The target is an N-acetyltransferase domain-containing protein from Actinomycetes, and the starting binder is a nanobody, numbered sequentially along its chain.

Target: MGRYLNRPASSGEVNDAMGSDPNHDLVPPNGLFLLARVAGRPVGCVGLRLLVPDIAEIKRMYVRPEVRGLGLGADLLAAAEDAAHALGATRTRLDTRHDLVEARRLYASHGYVEIPPYSDNPYADHWFEKRLA

Starting design: QVQLQESGGGLVQAGGSLRLSCAASGIIDNILLMAWYRQTPGKQRERIAIIFEDGTINYVDSVKGRFTISRDDAKNTMYLQMNSLIPEDTAVYYCNLNRIAGGRIRSFWGRGTQVTVSS

Backbone model:
């Protein structure tokens, strides 16, 4: 189960995963996009971007329904935090909708604390931050 | 599993140039990014140049136009060409490599090389 992130995502893989979103900034130099694969098949993803040099935002976390409940969400969160650290950040932030109860539970159990809104995302209801070790 | 060895540091007069090298050995597949950091006594380590797997490069403003990061994949070596050096560039310079392994991103550091720029 724990061998999901086995290489960097290519620009083609990023474009496929992001679809037609032309405004994403989850690419170098100020962002990264990570794919989780099982037997070569994409099963989940997560992106991050620097808001400022010290703070990264985690976005676009997704786990395919058929592999949910296997801890992949936690694995993707950990990998995104590793990536944020690799970009020089010491804090990570994320937002979520009020109805995504499992996501909110995941963040709370992994050291995230709720903070005031830091973004104008109309689809977000809760904002969180964690200080990286 | 990854060892990084910096070389090319030393004493140089202001206005001079140095080329730093970072040789990587061990298990170095799935590299996500490599970077140069520097640190002066009493200050936090600062990332000054970064190169991503896809070739994208970025610099901090204080070194833009003077420093150039590059990679030679055949030699598993990263370089930092440092031109127009000023005394404020005096620091220990560290090589950093980040690779994807086991579902995580592992960070590796060299021991550092001293650069001293005299006025």
């Amino acid at each position: 189960m724990g061998r999901y992130l086995n290489r960097p995502a290519s620009s083609g893989e990023v474009n496929d995963a992001m679809g037609s979103d032309p405004n994403h900034d989850l690419v170098p130099p100020n962002g990264l996009f990570l794919l989780a694969r099982v037997a070569g098949r994409p099963v989940g993803c997560v992106g991050l971007r620097l808001l400022v040099p010290d703070i990264a935002e985690i976005k676009r976390m997704y786990v395919r329904p058929e592999v949910r409940g296997l801890g992949l969400g936690a694995d993707l969160l950990a990998a995104a935090e590793d990536a944020a650290h690799a970009l020089g950040a010491t804090r990570t932030r994320l937002d979520t909708r009020h109805d995504l109860v499992e996501a909110r539970r995941l963040y709370a159990s992994h050291g995230y604390v709720e903070i005031p809104p830091y973004s104008d995302n109309p689809y977000a209801d809760h904002w969180f931050e964690k200080r990286l070790a | 599993q990854v060892q990084l060895q910096e070389s090319g540091g030393g004493l140089v007069q202001a206005g001079g140039s140095l080329r730093l090298s970072c040789a990587a050995s061990g298990i170095i597949d799935n590299i996500l990014l490599m970077a140069w950091y520097r640190q002066t006594p009493g200050k936090q380590r600062e990332r000054i140049a970064i190169i991503f797997e896809d070739g994208t490069i970025n610099y901090v403003d204080s070194v833009k136009g003077r420093f150039t990061i590059s990679r030679d994949d055949a030699k598993n070596t990263m370089y930092l060409q440092m031109n127009s050096l000023i005394p404020e560039d005096t620091a220990v310079y560290y090589c950093n490599l980040n690779r994807i392994a086991g579902g995580r991103i592992r960070s590796f550091w060299g021991r550092g090389t001293q650069v001293t720029v005299s006025s």

Nothing here rests on binding measurements: structures and outcomes alike are predictions.

The nanobody's CDR3 spans the target's N-terminal segment and a neighbouring helix. Binder I100 lies along target L5 to P8, R104 forms a salt bridge with D82, and I105 rests on D82 and A83. In CDR2, F52 sits among target P28, P29, L32 and L87, while CDR1 reaches N6, P8, L32 and A86.

## Step 1: G102Y

What does G102Y do in CDR3? The variant is predicted to bind better and becomes the running best. The contacts leave this unexplained: tyrosine, like glycine, only grazes target G2, and binder N30 loses its hydrogen bond to the target's N6 backbone.

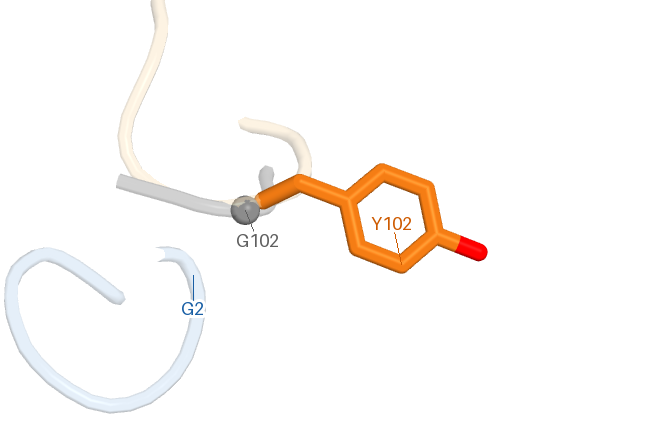
G102Y near target G2, with the old side chain gray, the new one orange and target residues blue. Throughout, dashed lines are the polar contacts of just the one model drawn; the text follows the consensus of the predictions, so the two can differ.

## Step 2: F52L, D54G, I100V

How do F52L and D54G in CDR2 fare with I100V in CDR3? Predicted binding is far worse, and the model cannot place the binder reliably. All three side chains shrink. F52 filled a nonpolar patch, I100 covered target L5 to R7, and D54 only brushed P28. Lost packing is a plausible cause, though no substitution can be singled out.

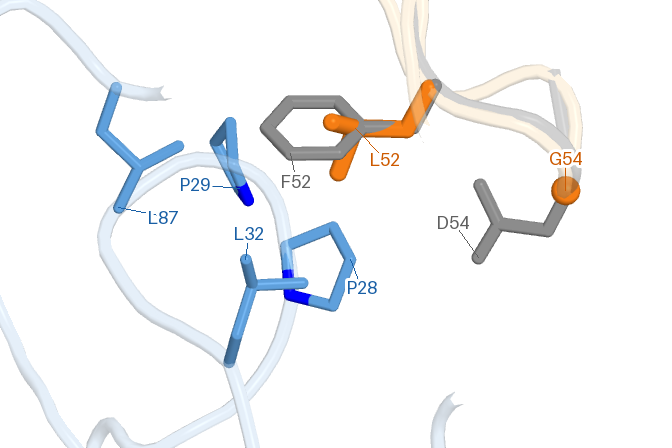
F52L and D54G, overlaid on the earlier pose, with target P28, P29, L32 and L87.

## Step 3: F52L, T56S, Y102S

What if F52L comes with T56S and Y102S? This is a far poorer predicted binder, with an uncertain placement. F52 and T56 both lay against target P28 and P29, while Y102 had little contact. Both combinations containing F52L lose ground, which suggests the ring matters without proving it.

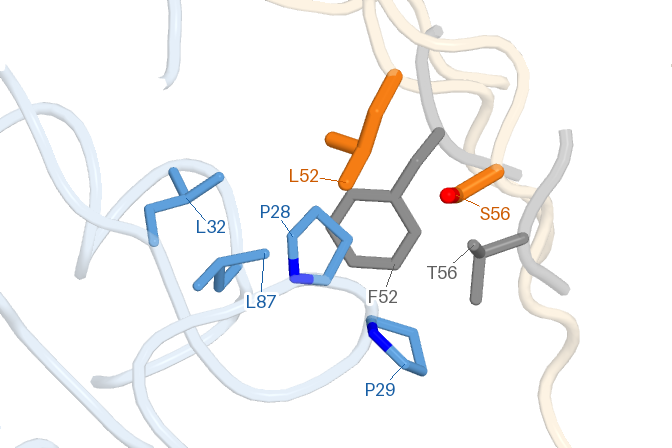
F52L and T56S beside target P28, P29, L32 and L87.

## Step 4: G103L

What follows from G103L in CDR3? It gives a better predicted binder, and L103 joins Y102 in the running best. Glycine only skimmed target G2, L5 and A79. Leucine packs against strand residues Y4 and L5 and helix residue D75, probably burying surface that glycine left uncovered.

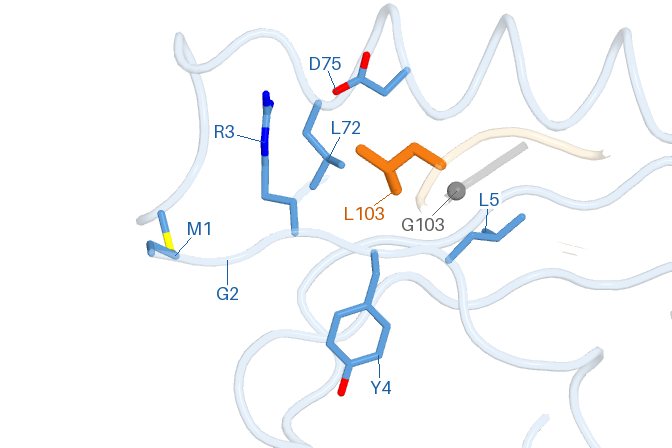
G103L among target residues including Y4, L5 and D75.

## Step 5: T56S

How does T56S behave alone? It is predicted to bind worse and is dropped. Serine still meets target P28 and P29, and binder D54 now leans on P28. The contacts show no loss, though threonine's methyl group may fit the proline rings more snugly.

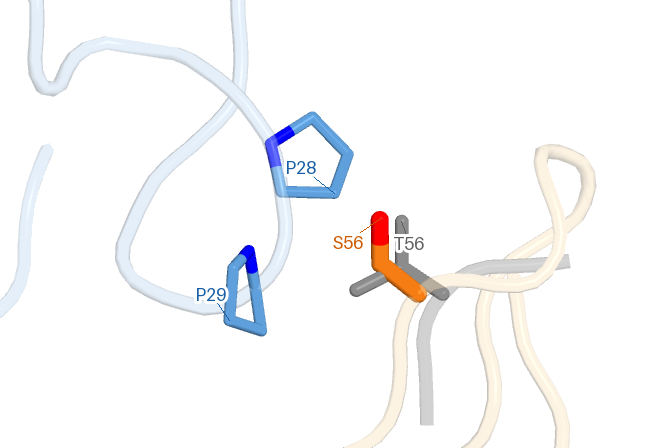
T56S beside target P28 and P29.

## Step 6: N30Y, Y102W, L103F

What comes of N30Y in CDR1 with Y102W and L103F in CDR3? The variant is predicted to bind about equally well, so the running best stands. Binder position 30 has no lasting contact either way. Y102 had settled against target R3 and Y4, and tryptophan adds L5. F103 keeps Y4 and D75 and trades L5 for N6, A36 and L72, while binder R104 leaves A78. Broader contact brings no net gain here.

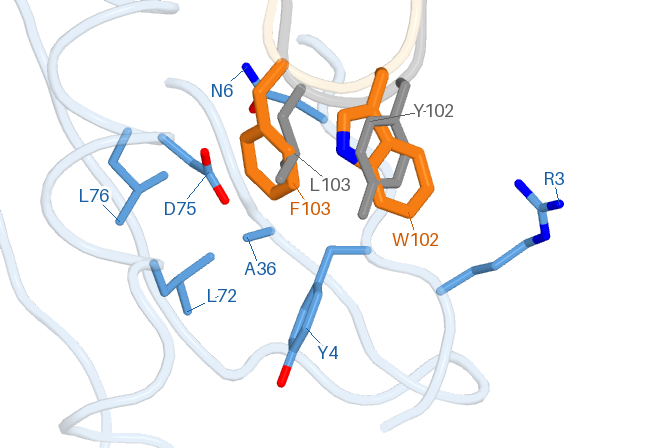
L103F and Y102W with target R3, Y4, N6, A36, L72 and D75.

## Step 7: D54V

What is the effect of D54V in CDR2? The result is a poorer predicted binder, and aspartate stays. Both residues only brush target P28, so the contacts offer no explanation.

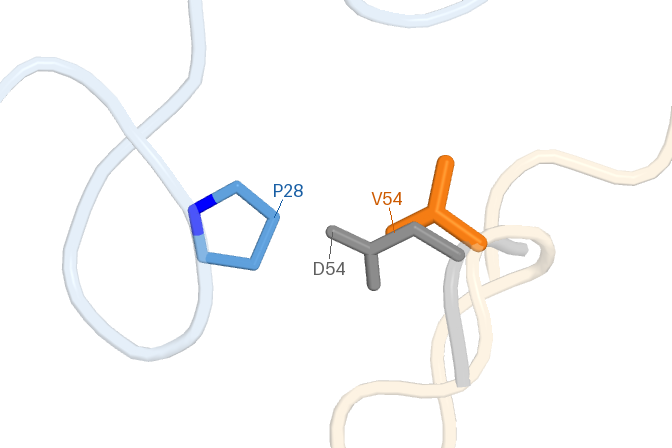
D54V near target P28.

## Step 8: L32F

How does L32F in the binder's CDR1 turn out? It is predicted to bind far worse. Leucine lay against target P8 and L32. Phenylalanine keeps target L32 but exchanges P8 for L34 and A83, and framework R47 now packs against L87. The rigid ring may be too bulky to sit as leucine did.

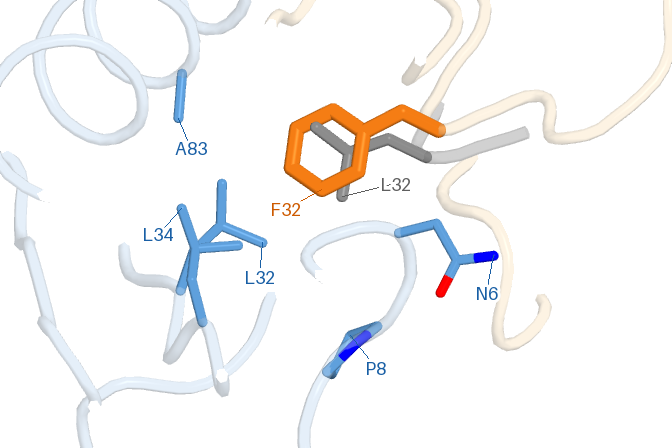
Binder L32F among target N6, P8, L32, L34 and A83.

## Step 9: L32A, N98G, I105E

What happens when the binder takes L32A in CDR1 with N98G and I105E in CDR3? It becomes a far poorer predicted binder, with no dependable pose. The first two trim side chains that met target P8, L32 and A86. The third puts an acid where isoleucine lay against D82 and A83. Any of them could contribute.

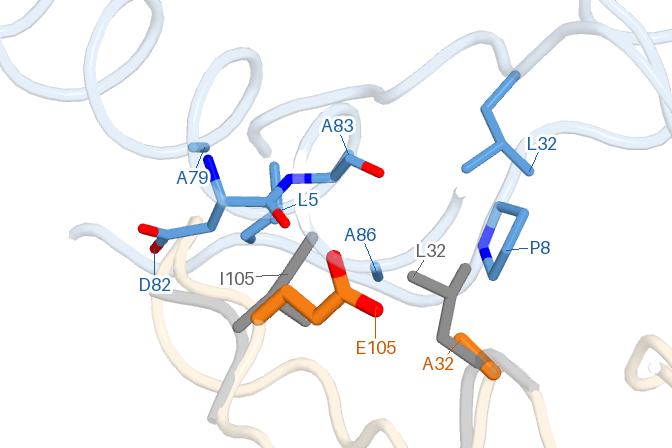
I105E and L32A, overlaid on the earlier pose, with target P8, L32, D82 and A83.

## Step 10: I57T, Y102G, L103M

Where do I57T in CDR2 and Y102G and L103M in CDR3 lead? Together they are predicted to bind better, and all are carried forward. The restored glycine gives up packing on target R3 and Y4 but makes a backbone-to-backbone hydrogen bond with L5. Methionine keeps leucine's partners and adds R3, A36 and L76. T57 grazes P29, where isoleucine made no lasting contact.

Elsewhere, binder D54 gains a salt bridge with target R7, binder L32 shifts from P8 to R7, and I100 lets go of N6 and R7. A flexible methionine may settle deeper between strand and helix, but the gain belongs to the set.

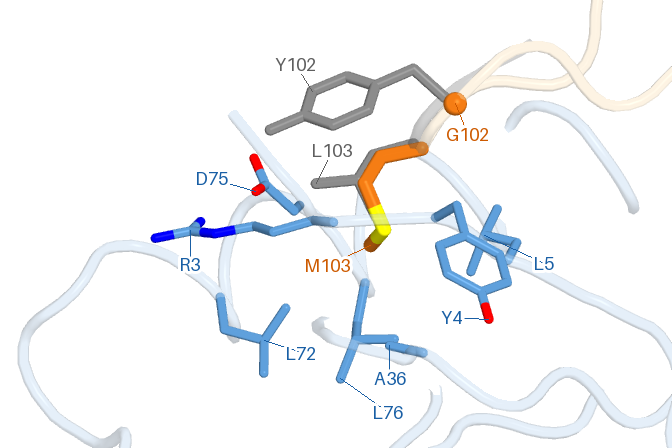
L103M and Y102G with target R3, Y4, L5, A36, D75 and L76.

## Step 11: L33P

What does L33P do in CDR1? Predicted binding is far worse. Leucine rested on target A86, whereas proline meets L87, and binder E53 and D54 both lose salt bridges to R7. Proline restricts the backbone and lacks an amide hydrogen, so it may disturb how the binder seats.

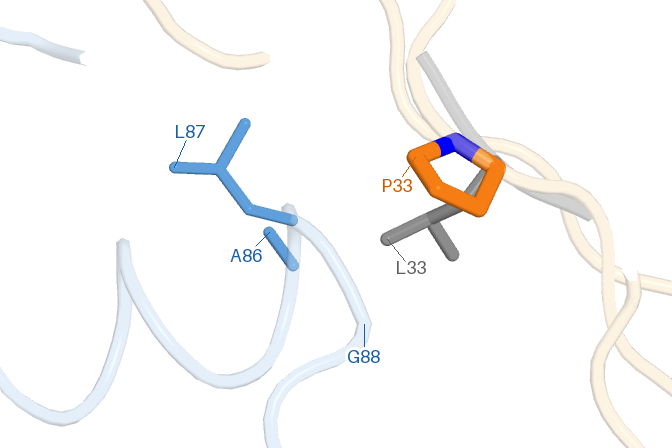
L33P by target A86, L87 and G88, with the earlier binder overlaid on the new pose.

## Step 12: I100Y

How does I100Y in CDR3 compare? It is neither a better nor a poorer predicted binder, and I100 stays. Tyrosine keeps target L5 and adds N6 and L34, but binder L32 loses R7. These changes may offset each other.

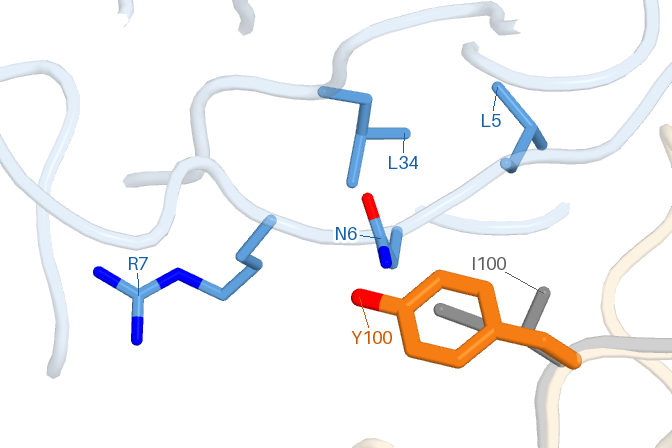
I100Y beside target L5, N6, R7 and L34.

## Step 13: D54M

What difference does D54M make? The variant is predicted to bind about as well and is not adopted. Methionine only grazes target R7, and the salt bridges from both D54 and E53 disappear. They may be worth little, as is common for ion pairs exposed to water.

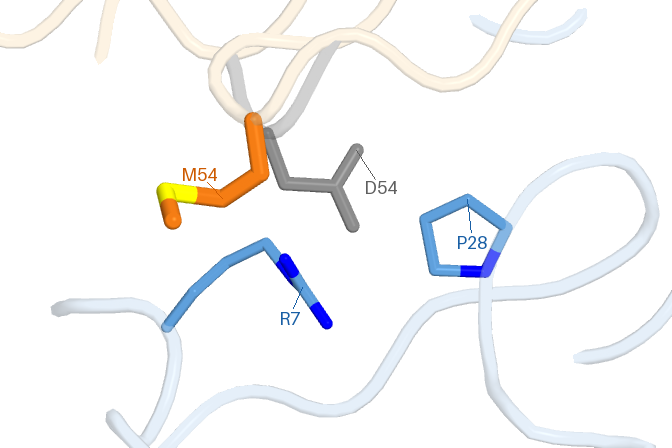
D54M near target R7 and P28.

## Step 14: T56N

What about T56N in CDR2? Predicted binding is essentially unchanged, so threonine remains. Asparagine still lies against target P28 and P29, while binder I50 picks up L87 and D54 picks up P28. Since asparagine has no methyl group, serine's earlier cost may reflect its small size instead.

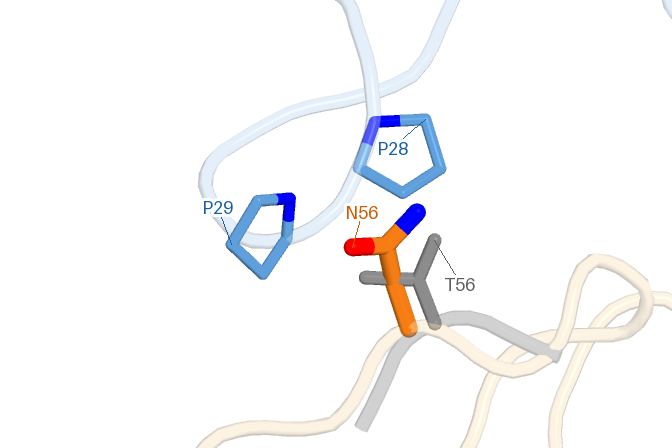
T56N beside target P28 and P29.

## Step 15: I105E

What does I105E do by itself? It is predicted to bind far worse, and no reliable complex emerges. Isoleucine packed against target D82 and A83, with its backbone hydrogen-bonded to D82. Glutamate probably brings like charges together while removing nonpolar cover from the helix. This alone could account for step 9.

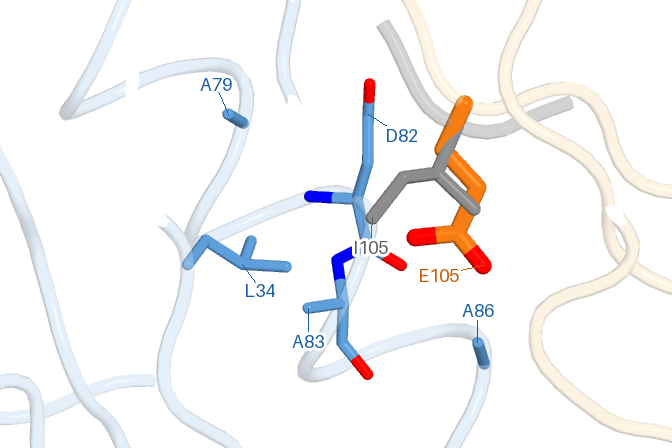
I105E, overlaid on the earlier pose, with target L34, A79, D82, A83 and A86.

## Step 16: L33I, N58Y, N98Y

How do L33I, N58Y and N98Y, one in each CDR, work together? They make a poorer predicted binder and are discarded. I33 keeps target A86, but Y58 only grazes P29, where asparagine packed. Y98 keeps A86 and adds packing and a hydrogen bond with H85. Binder R47 gains a hydrogen bond to the A86 backbone, while R104 loses A78. The new bonds evidently do not compensate, and the source of the cost is unclear.

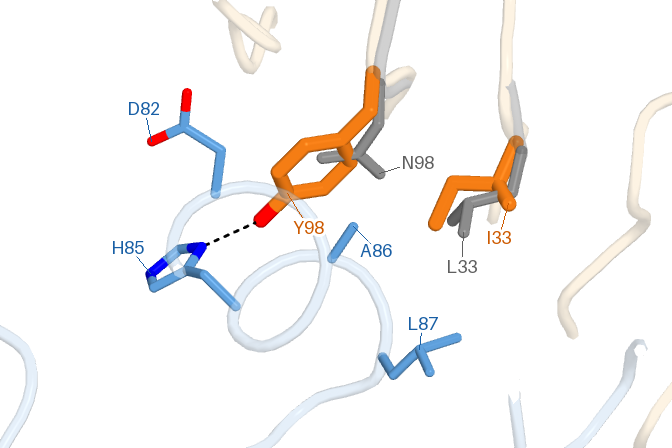
N98Y and L33I with target D82, H85, A86 and L87.

## Step 17: E53M

What results from E53M in CDR2? The variant is a comparable predicted binder, and the running best stands. Methionine finds no lasting partner, and both E53 and D54 lose their salt bridges to target R7. As in step 13, the pairing appears dispensable.

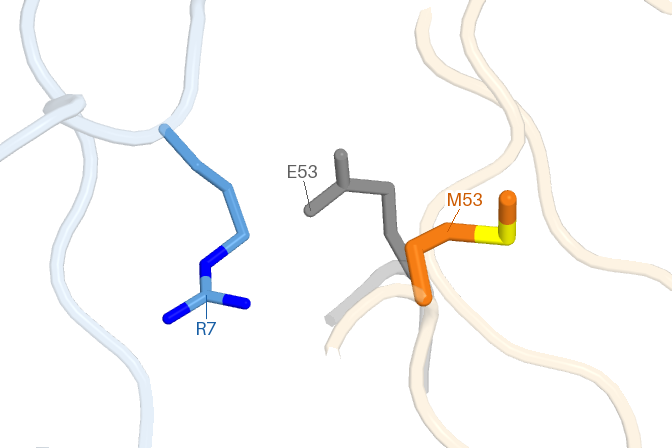
E53M near target R7.

## Step 18: D54E

How does D54E fare? It is predicted to bind much the same, so D54 stays. The longer acid keeps the salt bridge with target R7 and also packs against P28, with no evident benefit.

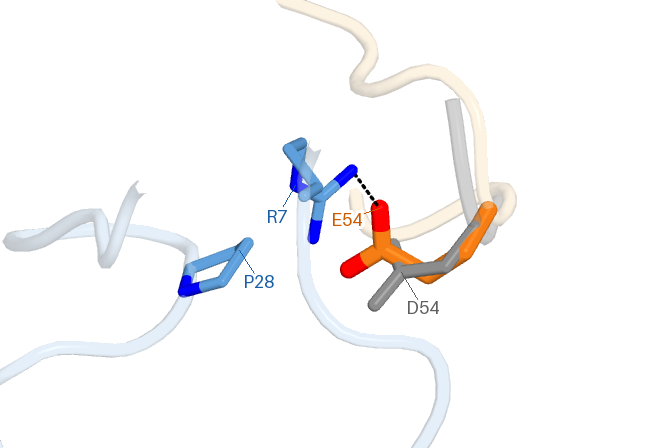
D54E with target R7 and P28.

## What the predictions favor

The best design overall comes from step 10. It differs from the start only by I57T and G103M, yet is predicted to bind far better, with a confidently modelled interface.

Final design: QVQLQESGGGLVQAGGSLRLSCAASGIIDNILLMAWYRQTPGKQRERIAIIFEDGTTNYVDSVKGRFTISRDDAKNTMYLQMNSLIPEDTAVYYCNLNRIAGMRIRSFWGRGTQVTVSS

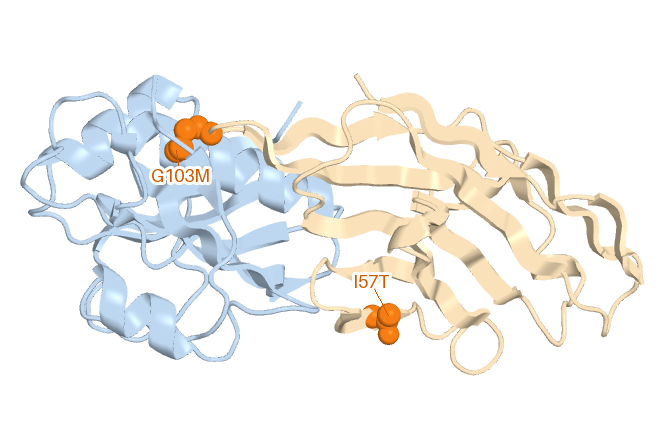
The final complex, with the target pale blue, the binder pale orange and side chains that differ from the start as orange spheres.

The predictions favor a sizeable nonpolar side chain at binder position 103, between the target's N-terminal strand and the helix at D75. Leucine helps on its own, and methionine features in the best design, alongside a G102 that hydrogen-bonds to target L5. Further along the helix, they favor nonpolar I105 against D82 and A83, beside the salt bridge from R104.

In CDR1, they favor leucines at 32 and 33. In CDR2, they favor threonine or asparagine at 56 and probably the ring of F52 by the target's prolines, although F52 is never changed alone. Position 100 accepts isoleucine or tyrosine, and the salt bridges from 53 and 54 to target R7 appear optional.

The substitutions to avoid are glutamate at binder position 105, phenylalanine at 32 and proline at 33, with smaller predicted costs for serine at 56 and valine at 54. Extra contacts or larger rings do not by themselves make a better predicted binder.